Mutating an antibody Fv against a Mut7-C domain protein

The target is a ubiquitin Mut7-C domain-containing protein from Rhodospirillales.

Target sequence: MNLTVKLFASFAQYLPPEAKKQTMSVDVDEGVRVGQVLLQCGVPLDECRLVIINGITHTNPAFSLEMELFPGDTLAVLPKVH

Starting heavy and light chains, each numbered sequentially: VH: EVQLQESGPGLVKPSETLSLTCTVSGFSLSDHRVSWVRQPPGKGLEWLGVMLLLGVAFYNSVFKSRLTISKDNSKNQVSLKLSSVTAADTAVYYCARIDKKDRAFDYWGQGTLVTVSS VL: DIVLTQSPDSLAVSLGERATINCRASESLSIEGQSFLHWFQQKPGQPPKLLIYRASNRASGIPDRFSGSGSRTDFTLTISSLQAEDVAVYYCHQDFDLPWTFGGGTKVEIK

A model of the two together, with the target as the first chain:
Amino acid sequence: MNLTVKLFASFAQYLPPEAKKQTMSVDVDEGVRVGQVLLQCGVPLDECRLVIINGITHTNPAFSLEMELFPGDTLAVLPKVH
Amino acid sequence: EVQLQESGPGLVKPSETLSLTCTVSGFSLSDHRVSWVRQPPGKGLEWLGVMLLLGVAFYNSVFKSRLTISKDNSKNQVSLKLSSVTAADTAVYYCARIDKKDRAFDYWGQGTLVTVSS
Amino acid sequence: DIVLTQSPDSLAVSLGERATINCRASESLSIEGQSFLHWFQQKPGQPPKLLIYRASNRASGIPDRFSGSGSRTDFTLTISSLQAEDVAVYYCHQDFDLPWTFGGGTKVEIK
Repeated sequence: MNLTVKLFASFAQYLPPEAKKQTMSVDVDEGVRVGQVLLQCGVPLDECRLVIINGITHTNPAFSLEMELFPGDTLAVLPKVH
Repeated sequence: EVQLQESGPGLVKPSETLSLTCTVSGFSLSDHRVSWVRQPPGKGLEWLGVMLLLGVAFYNSVFKSRLTISKDNSKNQVSLKLSSVTAADTAVYYCARIDKKDRAFDYWGQGTLVTVSS
Repeated sequence: DIVLTQSPDSLAVSLGERATINCRASESLSIEGQSFLHWFQQKPGQPPKLLIYRASNRASGIPDRFSGSGSRTDFTLTISSLQAEDVAVYYCHQDFDLPWTFGGGTKVEIK
């Protein structure tokens, strides 16, 4: 399945060189969770603060990282502020 | 049947590391998150942190610099380490399972008392 | 951090009478019609026991005299007819945002 992934702030370092507007397209197996997609991108999960799925903000990464994704979903992720 | 059991030394010296193990049965750590909660004698409940299915932990920021939670799915174990303990860390320590669907602590261990004393 | 303030700290109720326990959150615990506020019962020498999850849902095996209500910042646990076995400390808990927190507890006794 294909997903749109947006990585903001310090997470932009994990985007491929060709990415534009902090966005990339990712092909993954069906039934994957947010955290599995982010691990595939090299994002450290313990640094996640906000997960946004289809424009809906989830402030609790202890649950949001384990939410299932569906074909065509948009996933945006912001890191903790240090 | 779902069970959680805390184990570890009941007495820990100040400045040392408190180390506990939660052994689970009747469910898989690949299916359920497990959290650590403590209760000082005669006081309320205090959340310590949670171990996710994905193997990452989130901590109460009050303890984050001293606290490590880890798991071993093959041994059905979740571990807690709390470094540099003081008398304020004397408490009953519980592990609790988080329900997949309802996100509540649906099963708790019996708890283990850890006393920090010279 | 989300602070949960329980009231009263202790409550004495006659057998068969109604007990009402309040929990106020410093921030809304509700999103999309769901409230991430839970209630636990703890008897002396025992671990906490789940009573109510997501504000109003009784956990498995919990008698129907226990009910939860409320939304956003104001939540209530009600014991419609207090029984002798209901003498305990009751805690509210939120898992809406990190760190997860508990209320200070409400001790329920028989008058």

All structures and effects described here come from computer predictions, and none is measured.

The first candidate is light F96→L, in CDR-L3, where the phenylalanine only grazes target T59 and N60. Against the target, this form is predicted to perform worse than the starting design. L96 makes a backbone hydrogen bond to T59 and light W100 reaches N60, but light D97 loses its salt bridge to target R49, which may outweigh those gains.

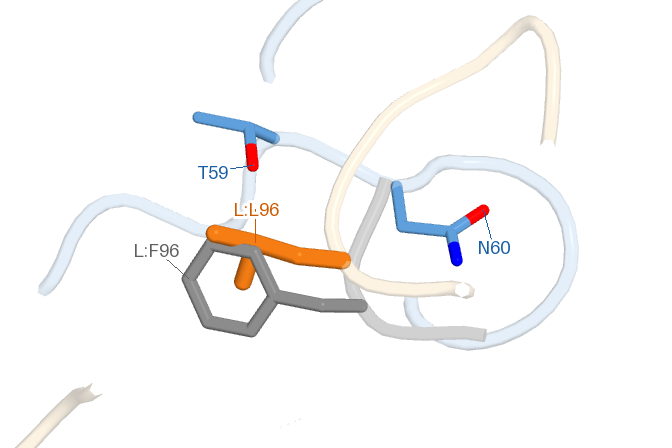
Light F96→L beside target T59 and N60, with the old side chain gray, the new one orange and target residues blue. In every panel, a dashed line is a polar contact in that particular model; the text follows the consensus of the predictions, so the two can differ.

Heavy L53→F changes a CDR-H2 leucine that rests on target E66 and hydrogen-bonds to it through the backbone. Judged against the starting design, it confers improved predicted binding and is kept. F53 retains both contacts and adds target R33, while heavy L52 reaches target L65. The flat ring probably suits the arginine's broad surface.

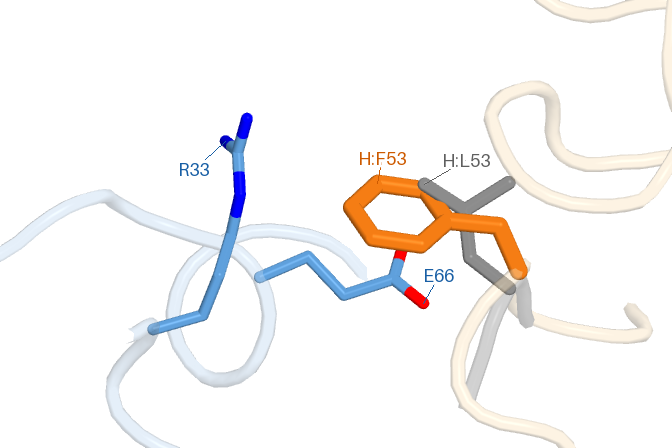
Heavy L53→F with target R33 and E66.

Heavy L54→I comes with heavy V56→P. The leucine contacts target G35, Q36 and E66, and the valine covers L45 and D46. Swapping in the pair is expected to leave a far weaker binder, so it is dropped. I54 trades Q36 for L65, and P56 loses D46. Early branching or proline's rigidity may distort the loop's fit.

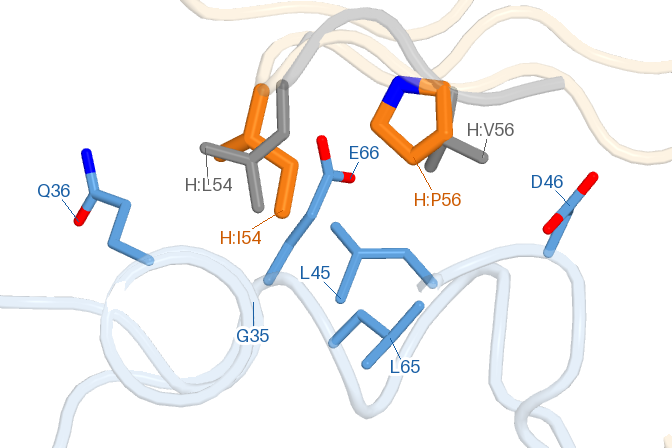
Heavy L54→I and V56→P with target G35, Q36, L45, D46, L65 and E66.

The next candidate combines heavy L52→Y, F53→I and R103→K. The old residues touch target A62, L65 and E66; R33 and E66; and F63, respectively. This form is predicted to perform far worse than the best design so far. No reliable binding arrangement emerges. Tyrosine may crowd position 52, but the three effects cannot be separated.

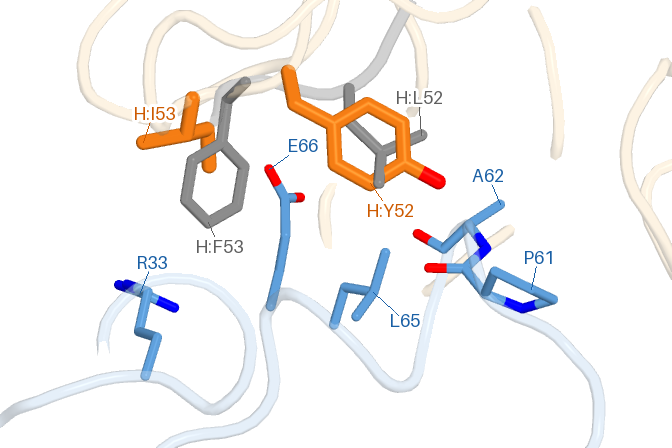
Heavy L52→Y and F53→I with target R33, P61, A62, L65 and E66.

Heavy R33→Y replaces a CDR-H1 arginine that hydrogen-bonds to the backbone of target A62, lies against F63 and forms a salt bridge with E66. The mutation confers sharply diminished predicted binding. Tyrosine keeps the A62 bond and hydrogen-bonds to E66, but heavy L52 and L54 both lose E66. A neutral ring seems a poor substitute for the positive charge.

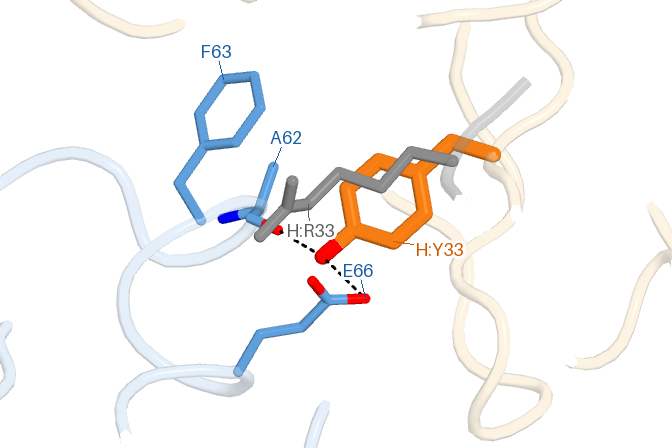
Heavy R33→Y with target A62, F63 and E66.

Heavy L52→S alters the leucine nestled against target A62, L65 and E66. The swap is expected to leave a much weaker binder. The complex cannot be modelled with confidence, plausibly because a small polar serine leaves this largely nonpolar patch unfilled.

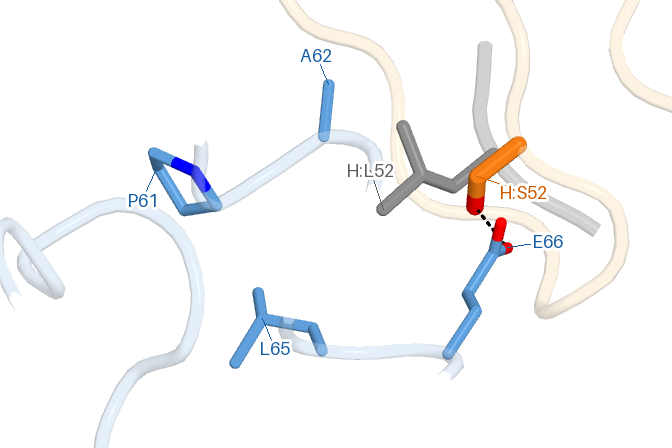
Heavy L52→S with target P61, A62, L65 and E66.

Heavy L52→I changes the same leucine, together with light I31→L in CDR-L1, where isoleucine brushes target T57. This form is predicted to outperform the best design so far, and both mutations carry forward. I52 keeps all three contacts, L31 skims I56, T57 and H58, and light E32 gains I56, though heavy F58 loses D46. Both swaps preserve nonpolar bulk and may refine the fit; neither is tested alone.

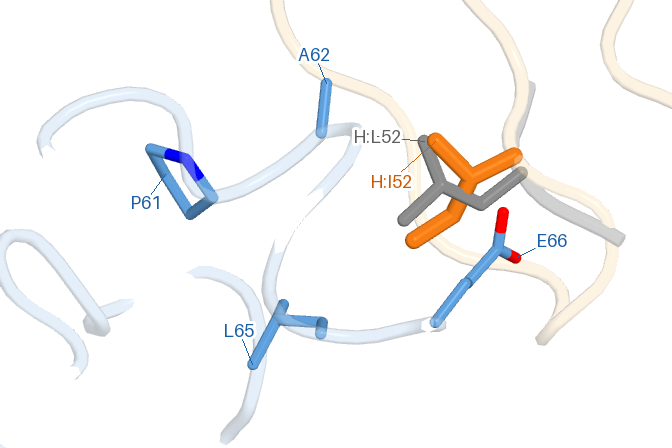
Heavy L52→I with target P61, A62, L65 and E66.

Heavy R33→Y returns in this updated design, where the arginine still engages target A62, F63 and E66. It confers diminished predicted binding. Tyrosine touches all three but forms no salt bridge, again the likely cost. Heavy K100 also sits near target R33, a potentially repulsive pairing.

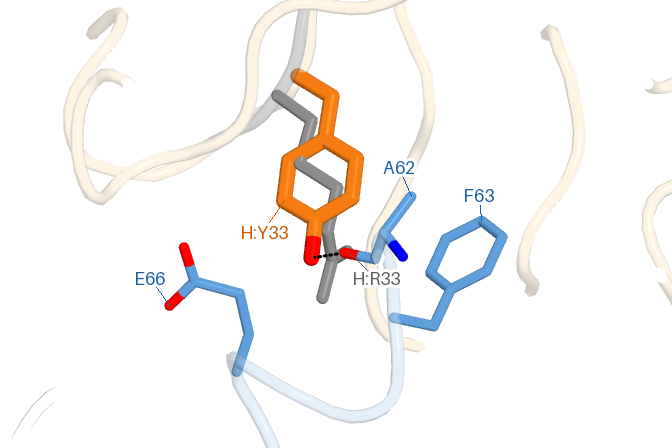
Heavy R33→Y in the updated design, with target A62, F63 and E66.

Heavy R33→K is joined by heavy R103→L and light D95→E. Heavy R33 has its usual contacts, R103 now has no stable partner, and D95 touches target F63 and hydrogen-bonds through its backbone to N60. Swapping these in is expected to leave a roughly equal binder, and they are not kept. K33 loses the A62 bond but preserves the E66 salt bridge, L103 meets F63, and E95 behaves like aspartate. Retaining the charge may be what makes lysine tolerable.

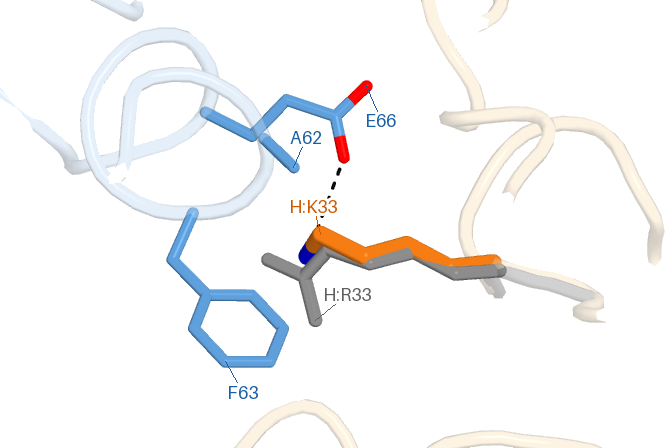
Heavy R33→K with target A62, F63 and E66.

Heavy I52→V, heavy V56→S and light F96→N come next. The isoleucine sits on target A62, L65 and E66, the valine on L45 and D46, and the phenylalanine loosely beside T59 and N60. This form is predicted to perform far worse than the best design so far. V52 loses L65, while S56 and N96 make only glancing contact. Light D97 exchanges its R49 salt bridge for a hydrogen bond to T59. Reduced nonpolar coverage is a plausible cause.

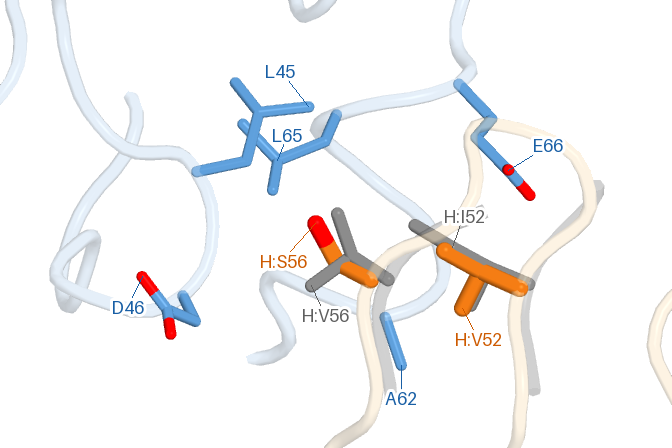
Heavy I52→V and V56→S with target L45, D46, A62, L65 and E66.

Heavy L54→E replaces the leucine that lies on target G35, Q36 and E66 and bonds to E66 through its backbone. It confers greatly diminished predicted binding. Glutamate gives up all these contacts for L39, and heavy F53 shifts from target R33 toward G35 and L65. Repulsion from E66 may push the loop aside.

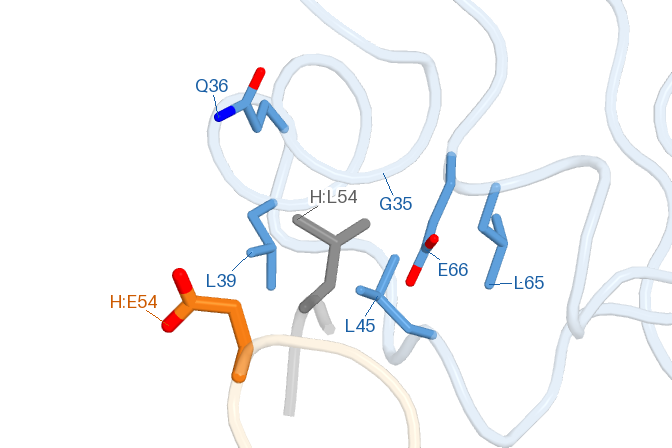
Heavy L54→E with target G35, Q36, L39, L45, L65 and E66.

Another candidate carries heavy V50→L, light E32→Y and light W100→D. The valine grazes target A62, the glutamate touches I56, and the tryptophan spans N60, A62 and F63. The swaps are expected to leave about as good a binder, and are set aside. L50 settles on A62, and Y32 adds packing and a hydrogen bond to the backbone of T57. D100 only skims N60, and the R49 salt bridge disappears, so gains and losses may cancel.

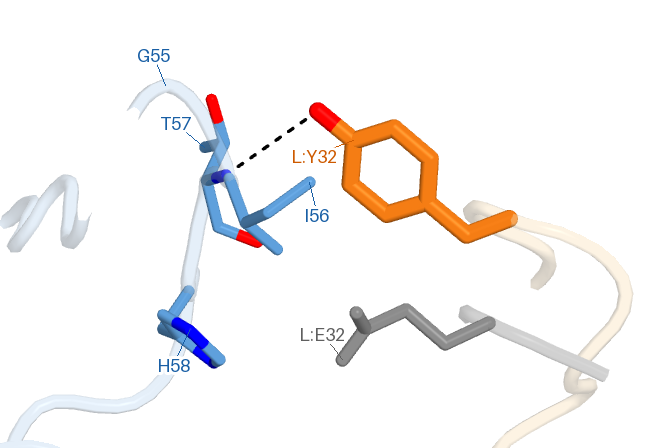
Light E32→Y with target G55, I56, T57 and H58.

Heavy I52→L, F53→L and L54→R alter three neighbors that all touch target E66, with L54 also on G35 and Q36. This form is predicted to perform far worse than the best design so far, and no dependable complex appears. The two leucines restore starting residues, so suspicion falls on the long, charged arginine, though it is not tested alone.

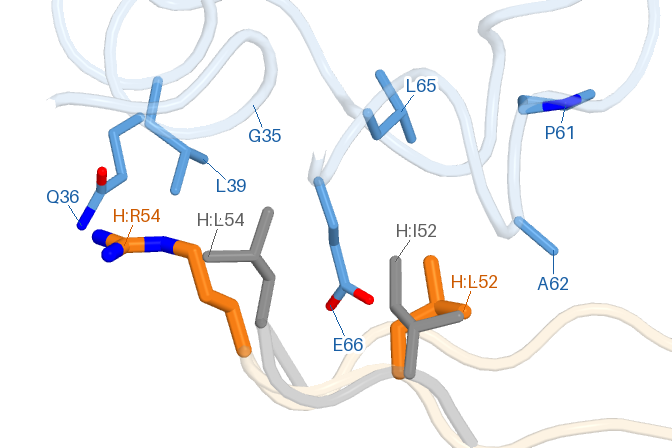
Heavy L54→R and I52→L laid onto the earlier design's pose, with target G35, Q36, L39, P61, A62, L65 and E66.

Heavy R33→Y is paired with light E32→N, replacing the partner of target A62, F63 and E66 and a contact with I56. The pair confers diminished predicted binding. Y33 misses E66 entirely and N32 loosens from I56; heavy F53 loses target R33, and light D95 loses F63. The missing salt bridge is again a likely contributor.

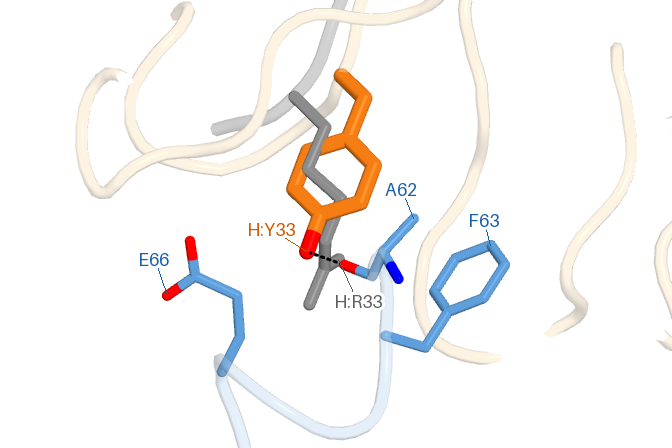
Heavy R33→Y with target A62, F63 and E66.

Heavy I52→H puts a ring where isoleucine meets target A62, L65 and E66. The swap is expected to leave a far weaker binder, with no trustworthy placement on the target. Like the serine result, this suggests a site that prefers a nonpolar side chain of about leucine's size.

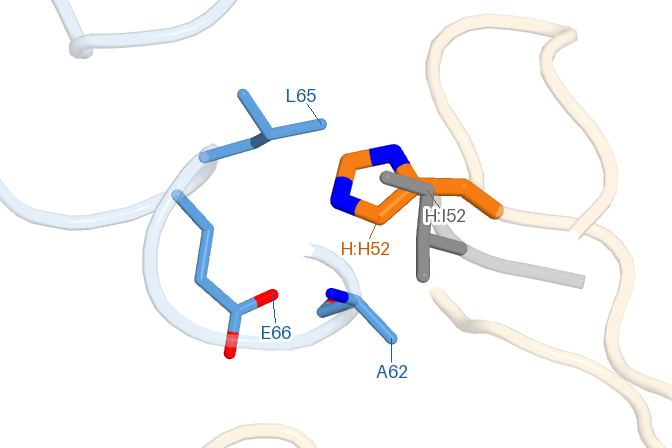
Heavy I52→H with target A62, L65 and E66.

Heavy R33→T, F53→D and F58→N replace the salt bridge partner of target E66, the ring on target R33 and E66, and the ring on P61, A62 and L65. This form is predicted to perform far worse than the best design so far. Its position on the target is uncertain, and losing a charge pair and two aromatic surfaces together may be too much.

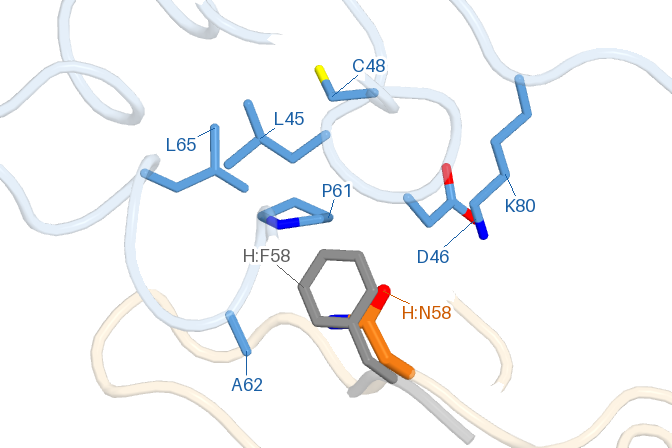
Heavy F58→N with target L45, D46, C48, P61, A62, L65 and K80.

Heavy I52→G, F53→L and R103→E come together. I52 covers target A62, L65 and E66, F53 covers R33 and E66, and R103 has no lasting contact. The combination confers greatly diminished predicted binding, without a convincing bound structure. Glycine would leave a gap at 52, although the other mutations may contribute.

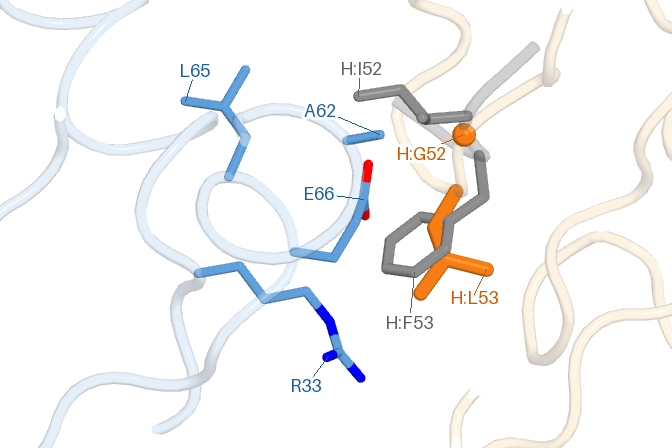
Heavy F53→L and I52→G with target R33, A62, L65 and E66.

Light E32→N, D97→Q and W100→M change residues that respectively touch target I56, form the salt bridge with R49, and span N60, A62 and F63. Swapping them in is expected to leave a stronger binder, and all three are kept. N32 and Q97 make only faint contacts, and M100 retains just F63. Meanwhile heavy F58 regains D46, light F96 rests on T59 and light L98 reaches N60. Flexible methionine may let its neighbors settle closer, but the contacts do not clearly explain the gain or single out one mutation.

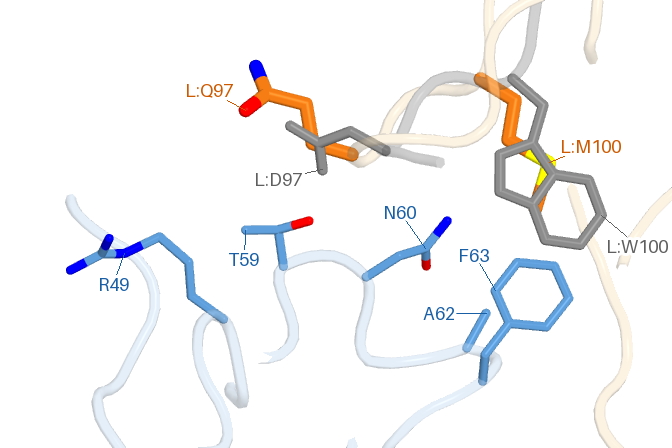
Light W100→M and D97→Q with target R49, T59, N60, A62 and F63.

This candidate is the best overall and is predicted to bind far better than the start. It carries heavy L52→I and L53→F, and light I31→L, E32→N, D97→Q and W100→M.

Final sequences: VH: EVQLQESGPGLVKPSETLSLTCTVSGFSLSDHRVSWVRQPPGKGLEWLGVMIFLGVAFYNSVFKSRLTISKDNSKNQVSLKLSSVTAADTAVYYCARIDKKDRAFDYWGQGTLVTVSS VL: DIVLTQSPDSLAVSLGERATINCRASESLSLNGQSFLHWFQQKPGQPPKLLIYRASNRASGIPDRFSGSGSRTDFTLTISSLQAEDVAVYYCHQDFQLPMTFGGGTKVEIK

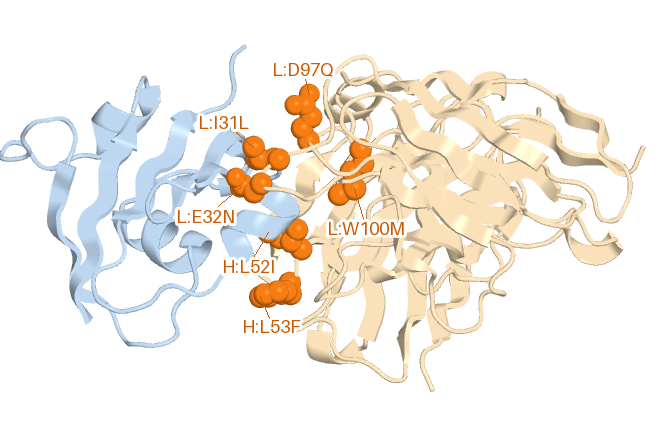
The final complex, with the target pale blue, the binder pale orange and side chains that differ from the start as orange spheres.

The predictions favor a binder that closely covers the helical stretch from target P61 to E66. They favor a positive charge at heavy 33 to pair with E66, with arginine also bonding to the A62 backbone. In CDR-H2 they favor isoleucine or leucine at 52, phenylalanine at 53 and leucine at 54, whose backbone joins that of 53 in bonding to E66. Heavy V56 and F58 extend the nonpolar cover toward target L45 and D46, though neither is varied alone. Heavy I98 and R103 and light D95 and M100 surround target F63, while CDR-L3 runs along T59 to P61.

The light chain appears more forgiving, and both its tryptophan at 100 and its salt bridge to target R49 can be given up in the right combination. The predictions argue against tyrosine at heavy 33, small or polar residues at heavy 52, and charge at heavy 54.